Mutating a minibinder against an Ilumatobacter GGDEF protein

The target is a GGDEF domain-containing protein from Ilumatobacter.

Target sequence: MAISFRRTKKSDENSMVDRVTGAFNRRQLDIDLAAGVDSSGLPTATLQIEIDGFHRFGKRRDEVSADEVLERVAWVVMATVRTTDVVYRHWHSSFCVLLPATTSVDAKAVAERIRSNIESTPLLAGTNVTVSVGVAVGGDSEPVRETAHRAGAALASVPGSGGNIVVHD

Starting minibinder: MSKEEERKELRELLKELFEEMLEQDGDFKIEKLLLAKRFVDAGVSEDETKELFSEVFPKVNPKNKEEILKEFLKYMEEYKKLQ

The two are predicted to dock like this:
């Protein structure tokens, strides 16, 4: 008798989430950027988050691993945002957050709260991790993907000697 | 981190990016922007970038090789102008 289990369906549900961080994964981000987010006619803001100096973690025997850093940063982000906000592990050391129905003032406030909470949370023995955040707020009729591109460009503008900063598009 | 270690890491990140592009149909503009920033911050020249692309660009990636490199070099130049 042929087994008709929906193994790929169950695997697809489990594969909506990044297994290291528990945030949504890149595949789910792409789906949501294509579909858009229901904001009841109000703008959707996006945040692009990068862990500062991520390449330096996990290089020494007695240091916290890169995965532990990712896990703790994701946890702080998810604990900081509202239940209606959506957190994704984007790529490598970066995260994306979609903020439905969010003004420029509120988006900047959320981004600063994320940055500050990560800076002040004891994630590593004796050292703190910081992040930099690019912020963009959707224009009238702007696809959310284009808003995300603007947040990414804002983040990419942070000088290499800088960090621990929020940059608004 | 030494220059040699950083170059090795950037090569691996570039390889990882290409592998993700083969696996998924999404656009990768933000990833290219952030990696191009890393290349500039590390002092990777245009010539070195071309060499790294030829080393890690997947053989099965089709006709877009030159187009992707051109886009990546554009992002490096845009970031340099902001500095």
């Amino acid at each position: 008798m042929a087994i008709s289990f929906r193994r790929t369906k169950k695997s697809d549900e489990n594969s909506m989430v990044d297994r290291v961080t528990g945030a949504f994964n890149r595949r789910q981000l792409d789906i949501d950027l294509a579909a858009g987010v229901d904001s009841s006619g109000l703008p959707t803001a996006t945040l692009q988050i990068e862990i500062d100096g991520f390449h330096r973690f996990g290089k020494r025997r007695d240091e916290v691993s890169a995965d532990e850093v990712l896990e703790r940063v994701a946890w702080v982000v998810m604990a900081t945002v509202r239940t209606t906000d959506v957190v994704y592990r984007h790529w490598h050391s970066s995260f994306c957050v979609l903020l439905p129905a969010t003004t420029s003032v509120d988006a900047k406030a959320v981004a600063e709260r994320i940055r500050s909470n990560i800076e002040s949370t004891p994630l590593l023995a004796g050292t703190n991790v910081t992040v930099s955040v690019g912020v963009a707020v959707g224009g009238d009729s702007e696809p959310v993907r284009e808003t995300a591109h603007r947040a990414g460009a804002a983040l990419a503008s942070v000088p290499g000697s800088g960090g621990n900063i929020v940059v608004h598009d | 981190m030494s220059k040699e270690e950083e170059r090795k890491e950037l090569r691996e990140l570039l390889k990882e990016l290409f592998e993700e592009m083969l696996e998924q149909d999404g656009d990768f503009k933000i990833e290219k922007l952030l990696l191009a920033k890393r290349f500039v911050d590390a002092g990777v020249s245009e010539d070195e970038t071309k060499e790294l692309f030829s080393e890690v660009f997947p053989k099965v990636n089709p006709k877009n090789k030159e187009e992707i490199l051109k886009e990546f070099l554009k992002y490096m130049e845009e970031y340099k102008k902001l500095q």

All structures and binding outcomes here are computed, not measured.

The first mutant, M1R, has lower predicted affinity than the starting design, our initial template. The binder's Met1 rests against the target's His55, and arginine hydrogen-bonds to that histidine instead. Elsewhere, binder Gln83 loses touch with target Pro159. The new bond may be worth less than the packing given up, since an exposed polar group can bond just as well to water.

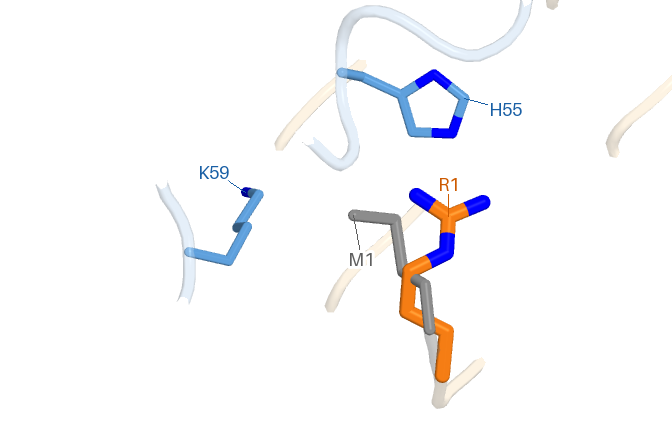
M1R beside target His55 and Lys59, with the old side chain in gray, the new one in orange and target residues in blue. Here and below, any dashes link polar atoms that lie close in one sampled model; the text counts only contacts that most of the models share.

K29Y is predicted to be beneficial. In the binder's second helix, Lys29 lies against the target's His149, and tyrosine keeps that partner. An aromatic ring plausibly gives the histidine a broader, firmer surface than a flexible lysine does. Binder Met1 also picks up target Lys59, and binder Leu33 reaches target Ala156. This mutant becomes the template.

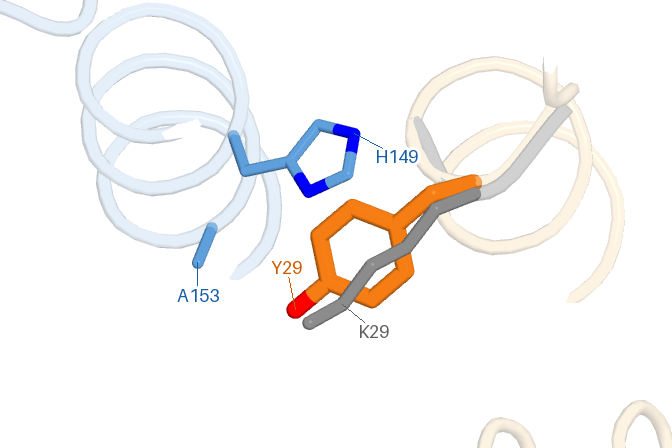
K29Y with target His149 and Ala153.

The combination of E31L, L33E and L34K comes out far behind in the prediction. All three sit on the second helix. In the template, Glu31 forms a salt bridge with target Arg26, hydrogen-bonds to His90 and leans on Trp91, while Leu33 covers the target's Ala153 and Ala156, and Leu34 its Leu155 and Ala156. The mutant cannot be placed reliably on the target. Removing a charge pair and putting charges against nonpolar surface could each hurt, but their effects cannot be separated.

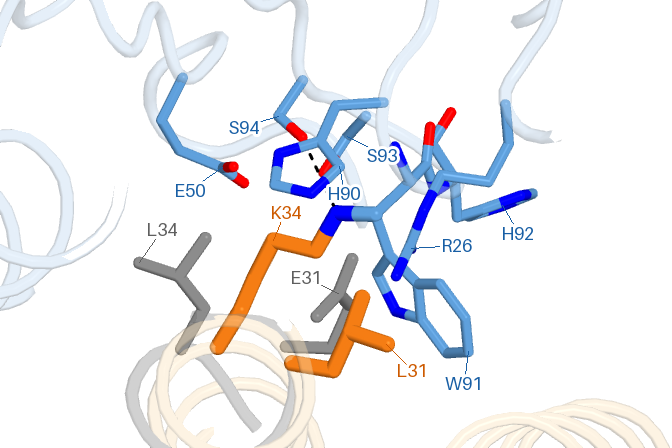
L34K and E31L with target residues including Arg26, Glu50, His90 and Trp91.

With Y79F, predicted affinity is lower. Tyr79, on the binder's fourth helix, hydrogen-bonds to the backbone of target Gly160. Phenylalanine lacks the hydroxyl for this and settles against Ala156. Other links also lapse: binder Met1 to target Lys59, Arg38 to His55, and the backbone hydrogen bond from Asp27 to Arg26. The hydroxyl may help hold the binder in position.

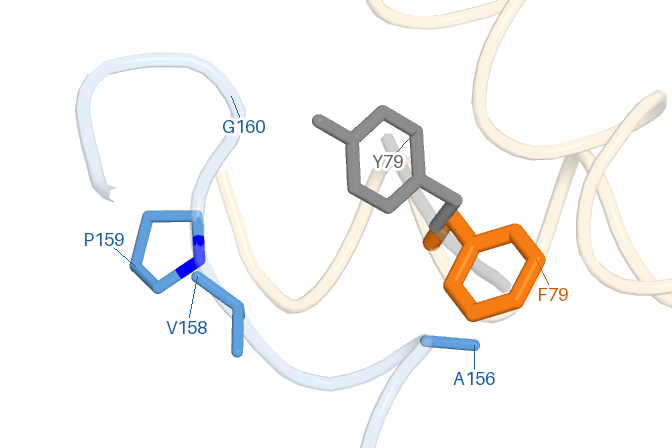
Y79F with target Ala156, Val158, Pro159 and Gly160.

A mutant carrying E9I, E31Q and K37M is much less likely to bind, by the model. In the template, Glu9 on the first helix only grazes target His55 and Lys59, and Lys37 lies against target Ala156. Glutamine at 31 keeps glutamate's shape but lacks the charge that pairs with target Arg26. That makes it a suspect, though the mutations come together and no dependable binding pose emerges to inspect.

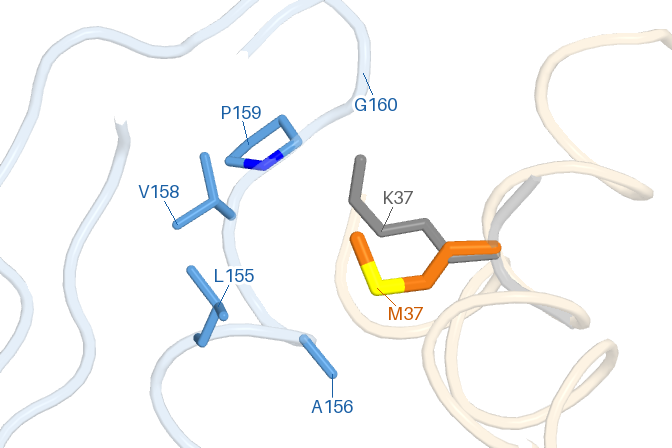
K37M, laid onto the template's pose, with target Leu155, Ala156 and Val158 to Gly160.

L34W is predicted to be deleterious. The binder's leucine sits against target Leu155 and Ala156, whereas tryptophan meets Glu50 and Trp91 and hydrogen-bonds to the glutamate. The larger ring finds new partners but gives up the nonpolar patch, which seems to be a poor trade.

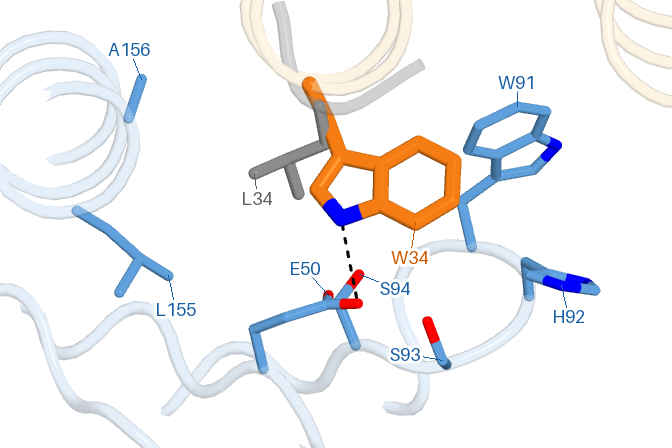
L34W with target residues including Glu50, Trp91, Leu155 and Ala156.

Together, E16L, E31Y and K37V give much lower predicted affinity. The template's Glu16 hydrogen-bonds to target His92, which leucine cannot do. Tyrosine at 31 cannot form the salt bridge to target Arg26, and valine shortens the side chain that reached target Ala156. The model finds no convincing arrangement for the complex. Glu31 is again among the residues replaced, but not on its own.

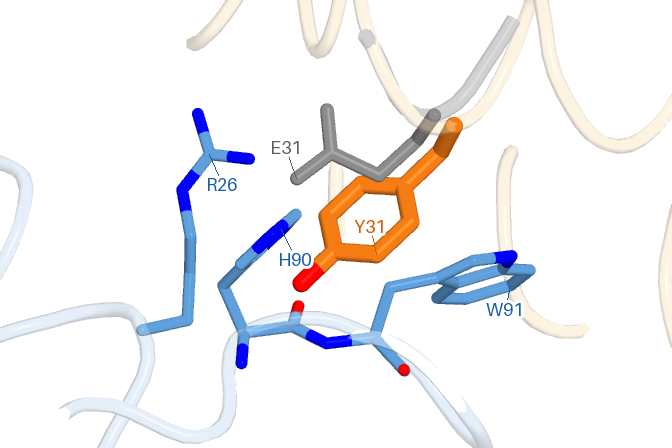
E31Y, laid onto the template's pose, with target Arg26, His90 and Trp91.

The mutant with I30V, R38H and L82K comes out ahead in the prediction. Ile30 touches the target's Gln48, His90 and Gly152, and the smaller valine keeps Gln48 and Gly152 while exchanging His90 for His149. Arg38 rests on target His55, whereas histidine hydrogen-bonds to Glu50. Leu82 meets target Ser157, but lysine has no lasting partner. Binder Asp41 also gains target Gly160, and binder Leu17 leaves target Trp91. The second helix may be seated better, though no single mutation can take the credit. All three join K29Y in the template.

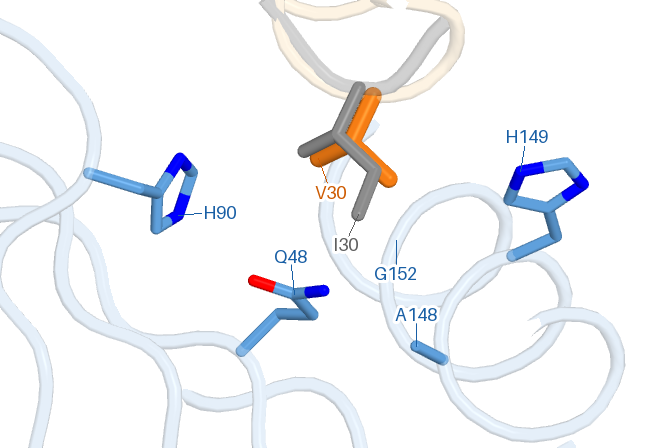
I30V with target Gln48, His90, Ala148, His149 and Gly152.

Predicted affinity is much lower for L34A. In this template, Leu34 spans target Glu50, Leu155 and Ala156, and alanine keeps no stable contact with the target. Binder Leu17 regains target Trp91, but binder Asp41 slips off Gly160. A lone methyl group probably leaves a gap where leucine was buried.

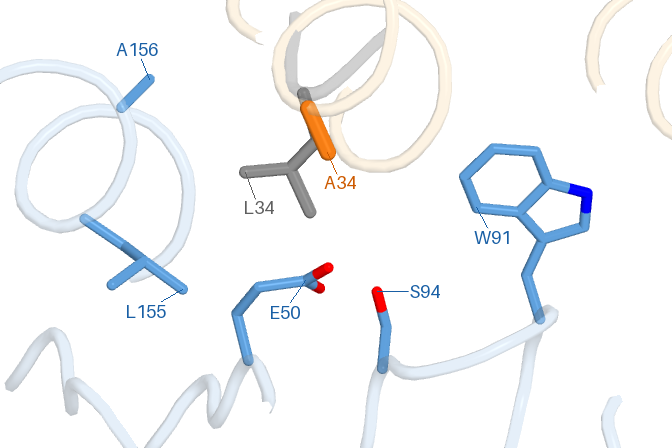
L34A with target Glu50, Trp91, Ser94, Leu155 and Ala156.

Y79E is less likely to bind than the template, by the model. Glutamate loses the tyrosine's hydrogen bond to the backbone of target Gly160 and merely brushes Ala156. Binder Leu17 and Val30 gain target Trp91 and His90, respectively, without making up the difference. Since phenylalanine also falls short, this position seems to need both the ring's reach and its hydroxyl.

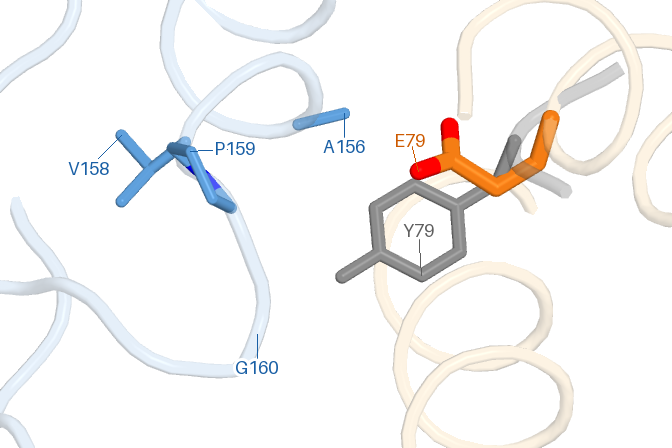
Y79E with target Ala156, Val158, Pro159 and Gly160.

F28N, V30A and L35M are jointly predicted to be strongly deleterious. Phe28, in the loop before the second helix, lies against target Arg26, which asparagine hardly reaches. Alanine at 30 only skims target His90 and Gly152, where valine sat against Gln48, His149 and Gly152. Methionine at 35 keeps leucine's contact with target Trp91. Binder Gln24 gains a hydrogen bond to target Arg26 and binder Leu17 meets His92, but Met1, Leu13 and Leu33 lose packing. Thinner coverage at 28 and 30 is a plausible cause, though neither change is tested alone.

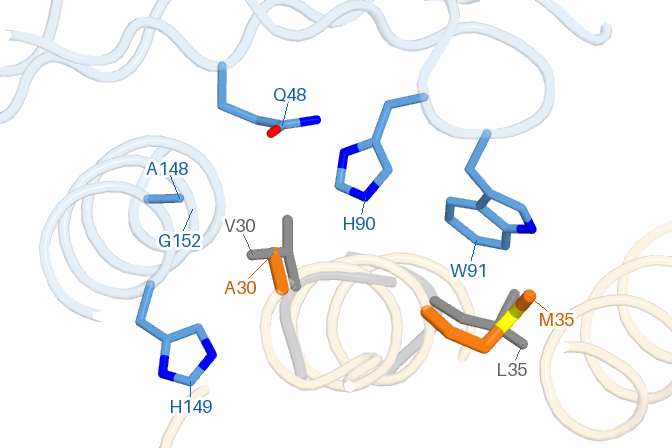
V30A and L35M with target residues including Gln48, Trp91, His149 and Gly152.

L34N falls far behind the template in the prediction. Asparagine is close to leucine in size but polar, and it leaves target Leu155 and Ala156, making only glancing contact with Glu50 and Trp91. Binder His38 also loses its hydrogen bond to target Glu50, while binder Leu17 returns to Trp91. Taken with tryptophan and alanine, this suggests that the site selects for both size and hydrophobicity.

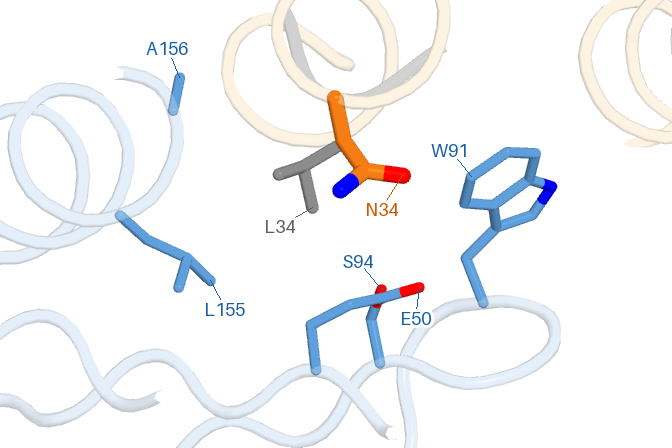
L34N with target Glu50, Trp91, Ser94, Leu155 and Ala156.

Combining L17F, L33E and L35F makes binding far less likely, by the model. In the template, Leu35 rests on target Trp91, Leu17 just reaches it, and Leu33 covers target Ala153 and Ala156. The mutant has no trustworthy pose. The phenylalanines might crowd the tryptophan, or the glutamate might be ill suited to the alanines, but this mutant cannot tell us which.

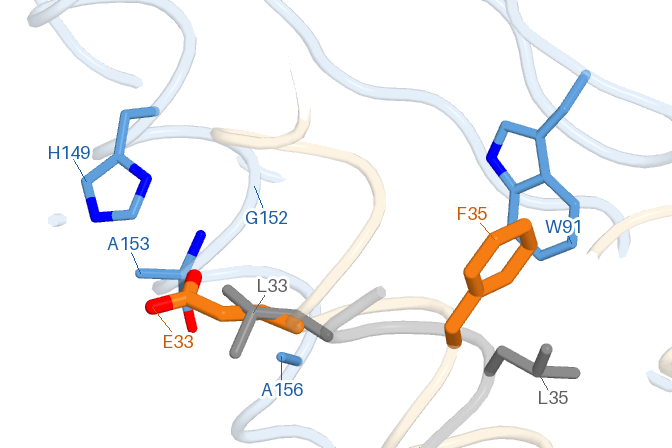
L33E and L35F with target Trp91, His149, Gly152, Ala153 and Ala156.

D27G lowers predicted affinity. From the loop before the second helix, Asp27 makes a salt bridge with target Arg145, a hydrogen bond to His149 and a backbone hydrogen bond to Arg26. Glycine retains only a faint touch on Arg26. Losing the carboxylate likely explains the drop, and a more flexible loop may add to it.

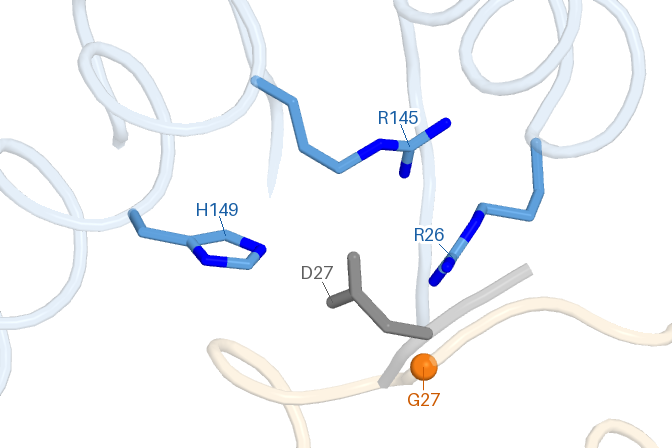
D27G with target Arg26, Arg145 and His149.

E9S is predicted to be roughly neutral. The binder's Glu9 rests against target His55 and serine scarcely reaches it, while binder Leu17 picks up target Trp91. The contact at position 9 appears to contribute little, and the template stays as it is.

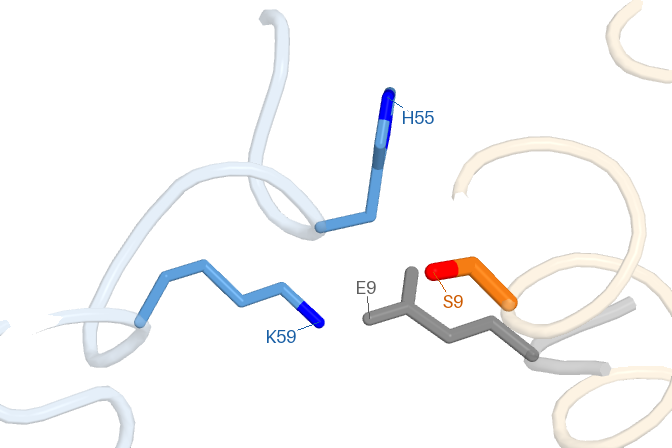
E9S with target His55 and Lys59.

The best design overall carries K29Y, I30V, R38H and L82K. Its predicted affinity is much higher than that of the starting design, and its interface is modelled with confidence.

Final minibinder: MSKEEERKELRELLKELFEEMLEQDGDFYVEKLLLAKHFVDAGVSEDETKELFSEVFPKVNPKNKEEILKEFLKYMEEYKKKQ

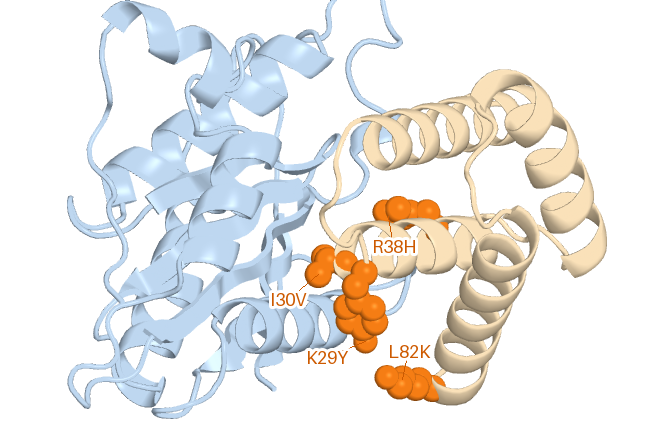
The final complex, with the target in pale blue, the binder in pale orange and the side chains that differ from the start as orange spheres.

The predictions favor an interface carried by the binder's second helix and the loop before it. Position 34 has the clearest preference: a medium-sized hydrophobic side chain, leucine, against target Leu155 and Ala156. They also favor an aromatic at 29 against target His149, an aspartate at 27 for target Arg145 and His149, and, on the fourth helix, a tyrosine at 79 to bond with the target backbone at Gly160.

Evidence from combined mutations is less direct. It supports keeping an acidic residue at 31 for target Arg26 and His90, phenylalanine at 28 against Arg26, and leucine at 33 over the target's alanines. Valine at 30, near target Gly152, and histidine at 38, bonded to target Glu50, belong to a favorable set.

By the same predictions, avoid tiny, polar or very bulky residues at 34, stripping the polar groups from 27 or 79, and arginine at 1. Be wary of replacing Glu31 or putting a charge at 33, while position 9 can accept a serine at little predicted cost.